# Tuning a minibinder against the bacterial ribonuclease P protein

Target, the protein component of bacterial ribonuclease P: MVHGDIKKNKTIGRLKKRADFLRLNRTQTKWITPSFVLQVDKSASENKQNFGVTVTKKTAPKAVSRNRIKRRLRHLASQYLPEFGKDSCDYVFIGREAALELGFQQMAKDLKWALKRLECLADQS

Starting minibinder, 69 residues: EEASEEDQKNMVKFLRGFSKNYSGPLEDNEEDIKSAHRIFKIDYKSDISYKAFKKAFRKALKQVKKELQ

This is the structural model for those sequences.
Amino acid sequence: MVHGDIKKNKTIGRLKKRADFLRLNRTQTKWITPSFVLQVDKSASENKQNFGVTVTKKTAPKAVSRNRIKRRLRHLASQYLPEFGKDSCDYVFIGREAALELGFQQMAKDLKWALKRLECLADQS
Amino acid sequence: EEASEEDQKNMVKFLRGFSKNYSGPLEDNEEDIKSAHRIFKIDYKSDISYKAFKKAFRKALKQVKKELQ
């Protein structure tokens, strides 16, 4: 109970295979924010975290907009998931329109809240 | 200021769908209400103010919670 682990995660890995995105798409562990839907698989490899980002043409018809959303969500995930998220979880962000312009501080608050609601928030008070 | 009848109906629909589609229902707390307001404006193309939204949200939440019991 009081056995605190030293923070071991320096970075978070990337989901690259289509099968990984399909696996995450079937999860029941998901929550929505203005900037993204967060999908989580809690049975990932021990002591590892991976994430992926998708954005549909329905969300953003222009490729430049989809790429901007992807870049912004990748930055968000890389900066905050190692700190906020539990180990041994894989994550997918499904981009939403607000991710184009919403400030990173607000997106980080939204991510932390989503992780809390999904019971994937790392040791917090 | 009050939410339109359209926004009030959409609010109930929004809240009913939330627990069906995501891991748990929205609750009456600051973080849920702020997040829900932003999501509602996007999904229903509404210009509802936060003040009006919060009042309508709490009313609709009571209704939906009754239905789920």
């Amino acid at each position: 109970m009081v056995h605190g682990d030293i923070k071991k995660n320096k970075t978070i890995g990337r989901l690259k295979k289509r099968a990984d995105f399909l696996r995450l798409n079937r999860t029941q562990t998901k929550w929505i924010t203005p900037s993204f839907v967060l999908q989580v698989d809690k049975s990932a490899s021990e002591n590892k975290q991976n994430f992926g980002v998708t954005v549909t043409k329905k969300t953003a018809p222009k490729a430049v907009s989809r790429n901007r959303i992807k870049r912004r969500l990748r930055h968000l995930a890389s900066q905050y998931l190692p700190e906020f998220g539990k180990d041994s979880c894989d994550y997918v962000f499904i981009g939403r329109e607000a991710a184009l312009e919403l400030g990173f501080q607000q997106m980080a608050k939204d991510l932390k809240w989503a992780l809390k609601r999904l019971e994937c928030l790392a040791d917090q008070s | 200021e009050e939410a339109s009848e359209e926004d009030q109906k959409n609010m109930v629909k929004f809240l009913r769908g939330f627990s069906k589609n995501y891991s748990g229902p929205l609750e009456d707390n600051e973080e849920d209400i702020k997040s829900a307001h932003r999501i509602f404006k996007i999904d229903y193309k509404s210009d509802i103010s936060y003040k009006a939204f919060k009042k309508a949200f709490r009313k609709a939440l009571k209704q939906v919670k009754k239905e789920l019991q």

The site combined a target strand running through K30, W31, I32 and T33, the adjoining P34, and a helix bearing W113 and R117. The binder met it with helix 1, helix 2 and the loop between them. Every structure and every verdict on binding here came from computation, with nothing measured at the bench. Each mutant was built on the best design so far, called the baseline, and compared with it.

## Along the target strand and beside R117

The first mutant combined N29E and I39H. Binder N29 had only grazed target R117, while I39 rested on target I32, T33 and P34. The pair scored far below the starting design, and the model could not place it reliably. A polar histidine probably suited that largely nonpolar patch poorly, though N29E may have contributed.

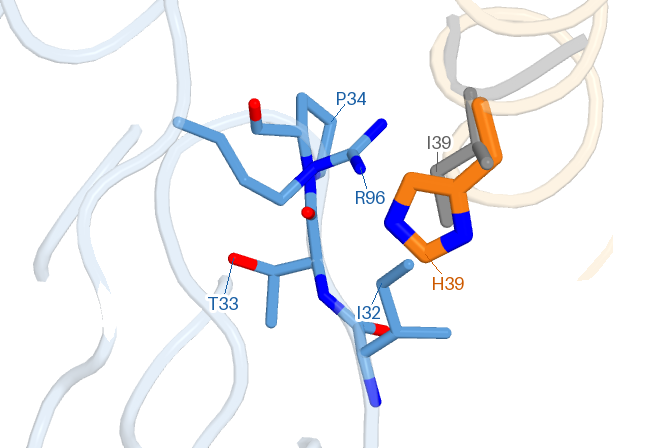
I39H overlaid on the earlier pose near target I32, T33 and P34, with the old side chain gray, the new one orange and target residues blue. Only one of the repeated predictions is pictured each time, with dashes for its possible hydrogen bonds; a bond that most other predictions lack is treated as absent in the text.

Next came F18I and G24Y. In helix 1, F18 had lain against target W31 and I32, and loop residue G24 had skimmed target W31 and R117. This mutant ranked better and became the baseline. I18 kept the W31 contact, and Y24 lay on target R117 and L118. Elsewhere, binder L26 reached target W113, E31 paired with target K116, and R38 met target Q106. The broader hold on the target helix may have helped, but neither mutation was tested alone.

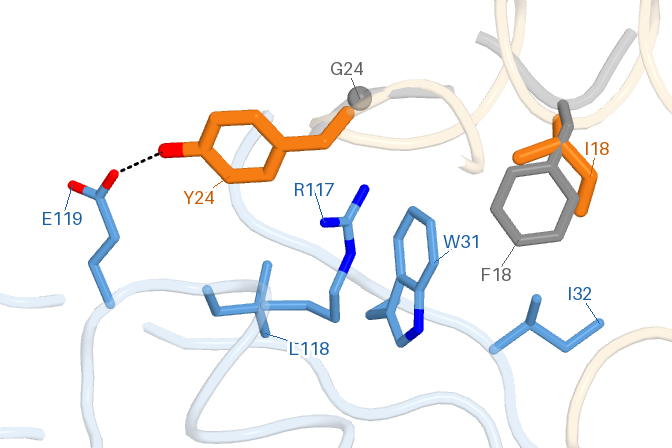
G24Y and F18I with target W31, I32, R117 and L118.

N21H, Y24G, L26I and D43E went in together. N21 had brushed target K30, Y24 had covered target R117 and L118, L26 had touched target W31 and W113, and D43 had formed a salt bridge with target R96. The set was computed to be highly unfavorable. No trustworthy complex emerged, so the cause stayed unclear.

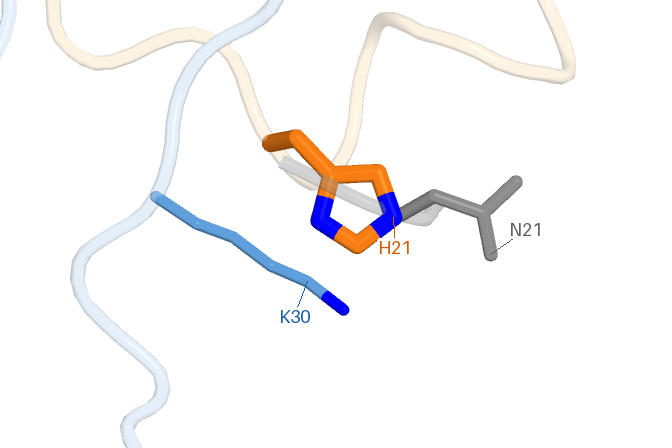
N21H beside target K30, superimposed on the earlier pose.

L26A and I39V shortened two hydrophobic side chains, the first lying on target W31 and W113, the second on target I32, T33, P34 and W113. By the model, this mutant was much less likely to bind. A26 had no stable partner, V39 no longer reached W113, and binder I18, Y24 and P25 also lost contacts. The missing nonpolar bulk probably loosened the loop's fit.

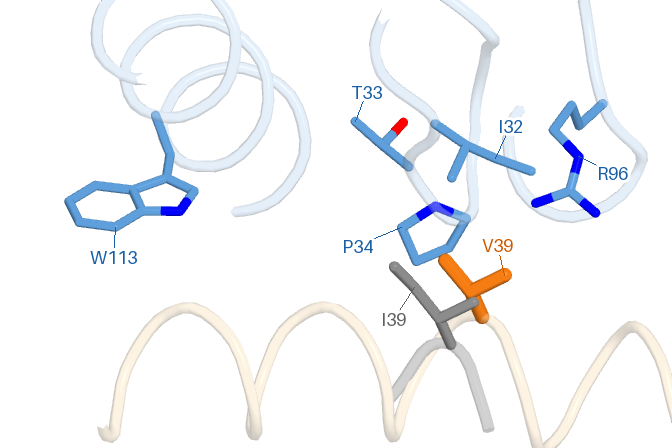
I39V among target I32, T33, P34 and W113.

## The binder loop and nearby D32

S23L replaced a serine that hydrogen-bonded to the backbone of target Q28 and K30, while also pairing its own main chain with that of K30. It ranked far worse than the baseline. L23 leaned on Q28 and bonded to its backbone, but the K30 bonds vanished, and binder I18, Y22 and Y24 lost contacts. Serine's small hydroxyl likely held the loop against the strand in a way leucine could not.

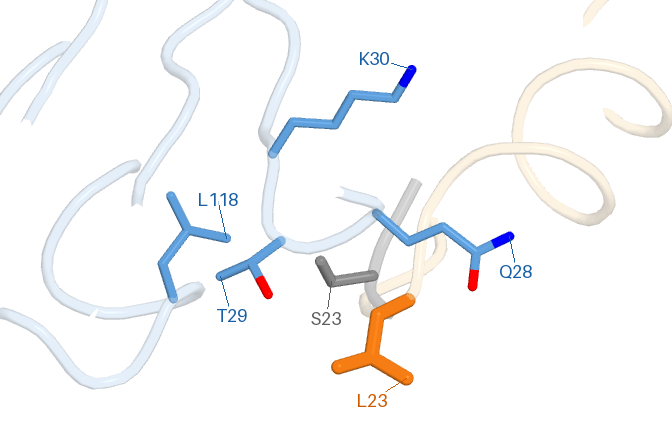
S23L with target Q28, T29 and K30.

S23Y changed the same serine, alongside D32E in helix 2, where the aspartate had hydrogen-bonded to target W113 and paired with target R117. Together they were predicted to be very harmful, and the binder's placement became uncertain. Both side chains grew, which may have spoiled closely spaced polar interactions.

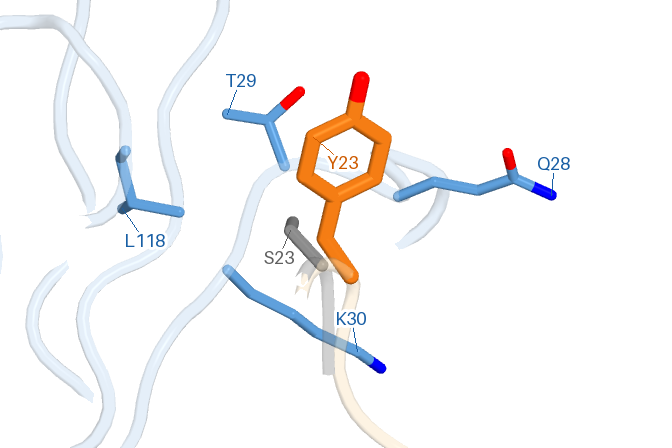
S23Y near target Q28, K30 and L118.

Y24I exchanged the ring lying on target R117 and L118 for a branched aliphatic group. The mutant scored far below the baseline. I24 still touched both residues and added target W31, yet binder S23 lost its bonds to target K30 and I18 left W31. Branching close to the backbone may have distorted the loop, outweighing the added contact.

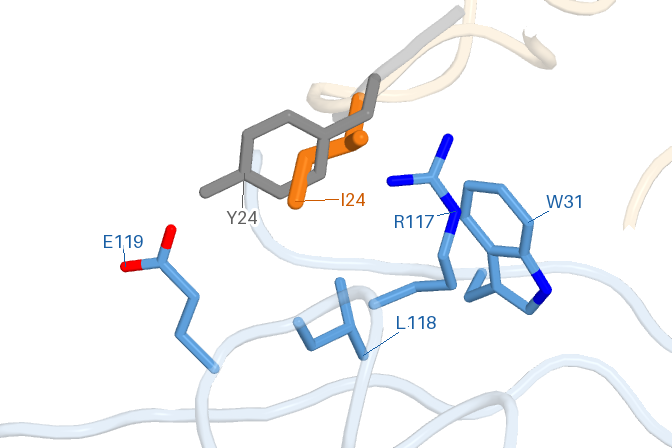
Y24I with target W31, R117 and L118.

Another mutant carried I18V, Y22H, S23Y and P25K. I18 had touched target W31, Y22 had spanned target K30, W31, I32 and V37, S23 had bonded to target Q28 and K30, and the P25 backbone to target R117. It ranked much worse. Y23 took over much of the old Y22 site, while V18, H22 and K25 made little contact and binder D32 lost its bond to target W113. The loop appeared to have slipped out of register.

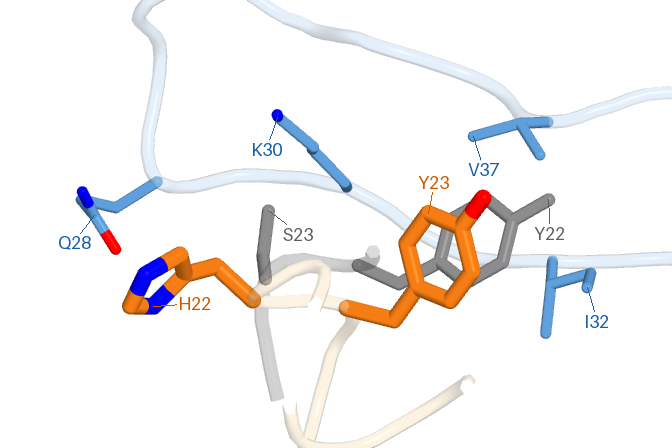
S23Y and Y22H near target Q28, K30, I32 and V37, with the old binder overlaid on the new pose.

D32I, on its own, removed the carboxylate that engaged target W113 and R117. This was computed to be strongly unfavorable. The isoleucine settled against target W31 and W113, and binder E27 took up a salt bridge with R117, but the loop rearranged, with Y22 leaving W31 and Y24 leaving R117. Hydrophobic contact apparently could not replace the aspartate's directional bonds.

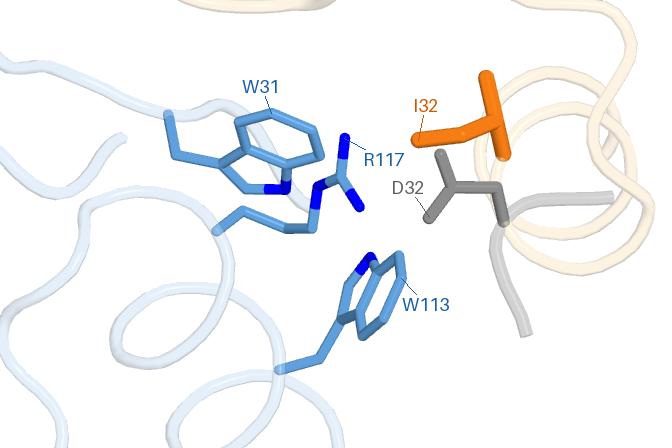
D32I beside target W31, W113 and R117.

## Around target W113 and P34

S35G removed a small helix 2 side chain that had rested on target W113. The mutation was predicted to be helpful and was carried forward. G35 only grazed W113, and binder L26 lost its contact with that ring. The contacts did not explain the gain, although extra room for the tryptophan was one possibility.

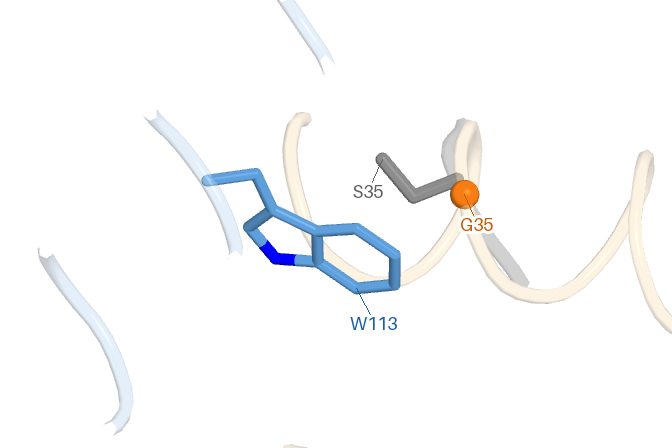
S35G next to target W113.

Y24F, L26I, G35R and R38F followed. Y24 had lain on target R117 and L118, L26 on target W31, and G35 near target W113, while R38 had touched target P34 and Q106 and paired with D110. The combination scored far below the baseline. F24 and I26 kept the same partners. R35 engaged target K109, D110 and W113, whereas F38 reached target L102 but gave up the salt bridge. These plausible contacts left the drop unexplained, though crowding at position 35 could have played a part.

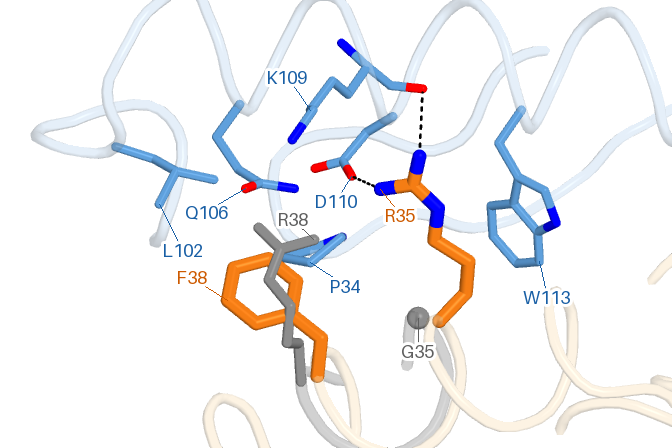
R38F and G35R among target P34, L102, Q106, K109, D110 and W113.

Y24G, I39L, I42V and A60G were then combined. Y24 had covered target R117 and L118, I39 had sat on target I32, T33, P34 and W113, and I42 on P34. A60, in helix 3, had no lasting target contact. By the model this mutant was more likely to bind, and all four mutations entered the baseline. The backbones of binder S23 and G24 now hydrogen-bonded to target R117, and L26 regained target W113. L39 kept all but the W113 contact, V42 stayed on P34, and G60 remained uninvolved. Glycine may have let the loop close around R117, but its effect was not isolated.

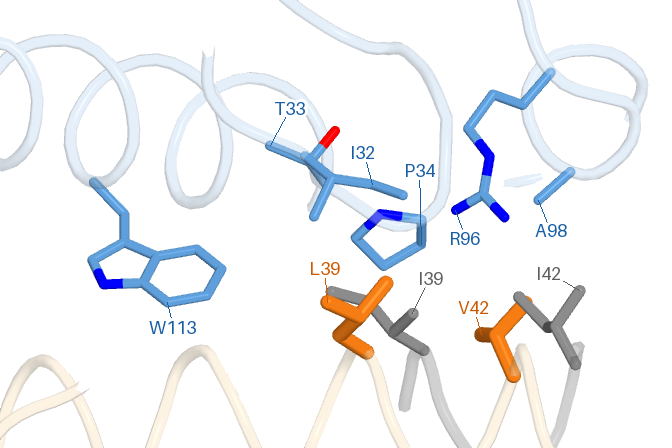
I39L and I42V with target I32, T33, P34 and W113.

The next mutant joined N10R and L15I, at helix 1 positions without stable target partners, to L26I and G35Q. L26 had touched target W31 and W113, and G35 had skimmed W113. It ranked worse. Q35 now lay on W113, I26 reached only W31, and binder S23 and G24 lost their bonds to target R117. R10 and I15 stayed out of the interface, so a loop disturbed by the mutations at 26 or 35 seemed the likelier cause.

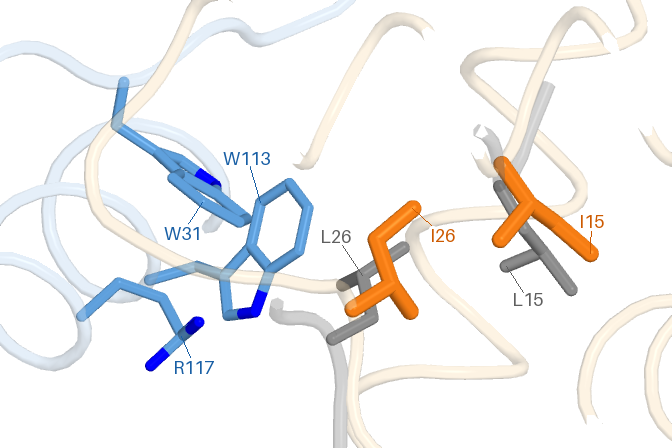
L26I and L15I shown with target W31, W113 and R117.

N21V, A36G, R38M and L39F were tried as a group. N21 and A36 had lightly touched target K30 and W113, respectively. R38 had engaged target Q106, K109 and D110, and L39 the target patch from I32 to P34. The group was predicted to be severely harmful and gave no dependable binding geometry. A lost charge pair, an oversized ring or a helix weakened by adjacent glycines could each have been responsible.

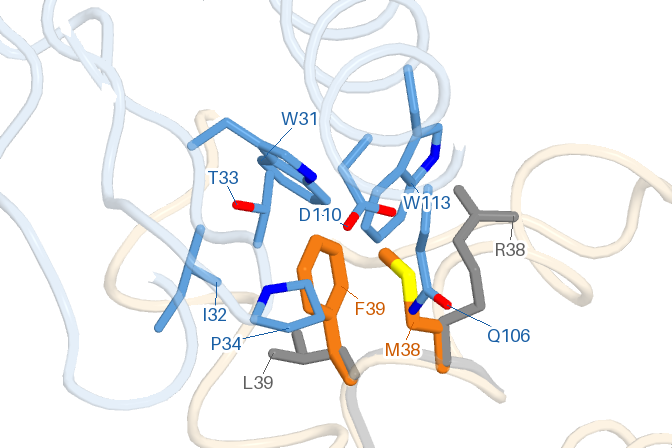
L39F and R38M placed on the earlier pose near target I32, P34, Q106 and D110.

## The Y22 site and the charged rim

I18F, Y22H, P25K and A36V altered residues that had met, in turn, target W31, the target strand surface including V37, target R117 and, faintly, target W113. The mutant ranked far worse. F18 added target I32, V36 pressed on W113 and K25 kept the backbone bond, but H22 merely brushed target Q28, and binder S23 and G24 released R117. Losing the tyrosine's broad footprint was a likely contributor.

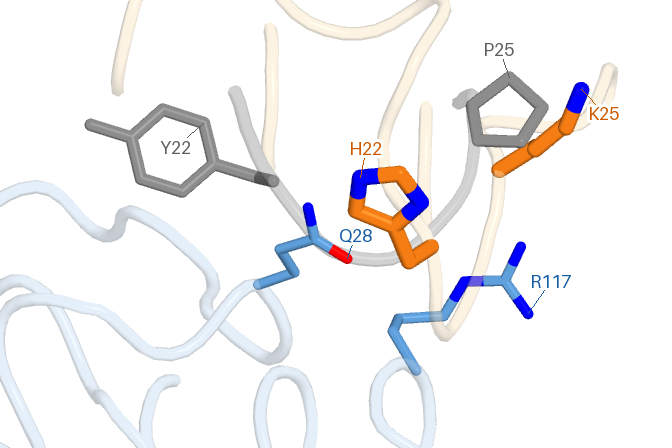
Y22H and P25K near target Q28 and R117, with the old binder superimposed on the new pose.

Y22N and G35Y removed the ring spanning target K30, W31, I32 and V37 and added one where glycine had grazed target W113. The model made this mutant far less likely to bind. Both new residues hydrogen-bonded to the backbone of target I32, with N22 touching W31 and Y35 touching W113. However, binder I18 left W31 and S23 lost bonds to target K30 and R117. The new interactions seemingly came at the expense of the loop's seating.

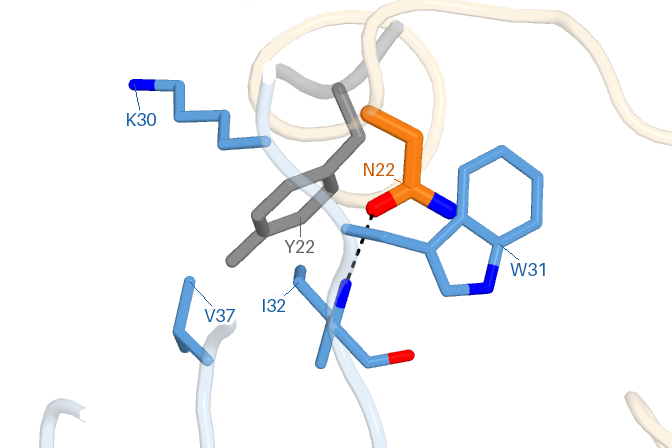
Y22N with target K30, W31, I32 and V37.

E31F replaced a helix 2 glutamate that lay against target W113 and K116 and formed a salt bridge with the lysine. It was computed to be very unfavorable, leaving no credible docked structure. The position probably needed the negative charge, lacked room for a ring, or both.

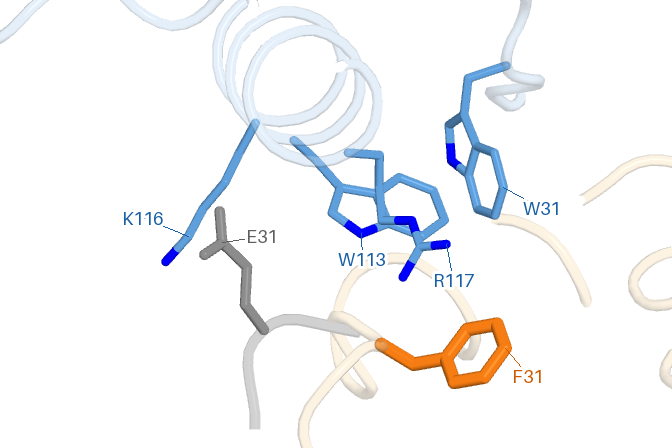
E31F mapped onto the earlier pose beside target W113, K116 and R117.

Y22L, E27K, R38N and L39E spanned the loop and helix 2. Y22 had covered the target strand, E27 had skimmed target R117, R38 had paired with target D110, and L39 had rested on target I32, T33 and P34. This mutant scored far below the baseline and could not be positioned with confidence. Putting a charge on the nonpolar patch was one suspect among several.

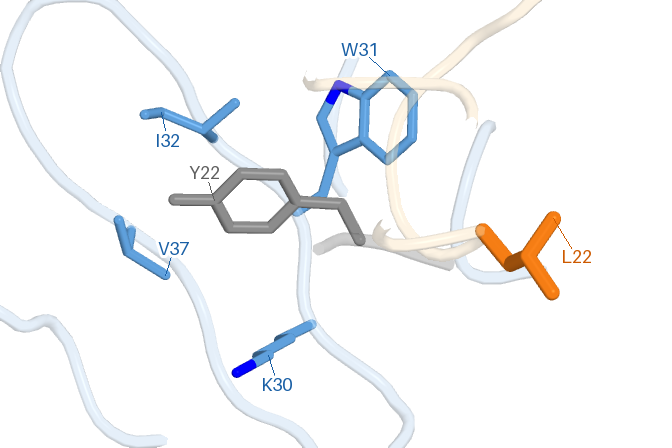
Y22L overlaid on the earlier pose with target K30, W31, I32 and V37.

## The interface as a whole

The best design overall: EEASEEDQKNMVKFLRGISKNYSGPLEDNEEDIKGAHRLFKVDYKSDISYKAFKKAFRKGLKQVKKELQ

It carried F18I, S35G, I39L, I42V and A60G, with position 24 back at glycine. It ranked far better than the start, and its interface was predicted with confidence.

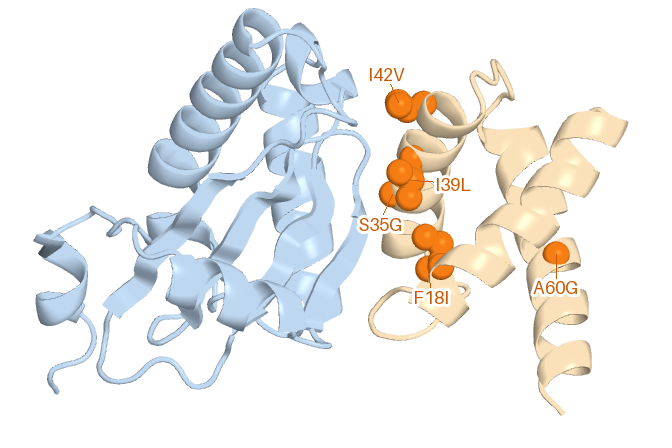
The final complex, with the target pale blue, the binder pale orange and side chains that differ from the start as orange spheres.

The predictions favored a loop fitted closely between the target strand and R117. That meant tyrosine at binder position 22, a small hydrogen-bonding serine at 23, leucine at 26 against target W31 and W113, and a backbone at 23 to 25 able to bond with R117. Glycine and tyrosine at 24 each appeared in improved designs, whereas isoleucine was disfavored.

On helix 2, they favored E31 and D32 facing target K116, W113 and R117, with glycine at 35. Medium aliphatic side chains suited binder position 18 on target W31 and positions 39 and 42 around target P34. Binder R38 and D43 kept salt bridges with target D110 and R96, although neither was tested alone.

The clearest things to avoid were hydrophobic replacements at binder positions 23, 31 and 32. Combined mutations also argued, less directly, against replacing Y22 or L26, adding bulk at 35, or putting a polar or aromatic residue at 39.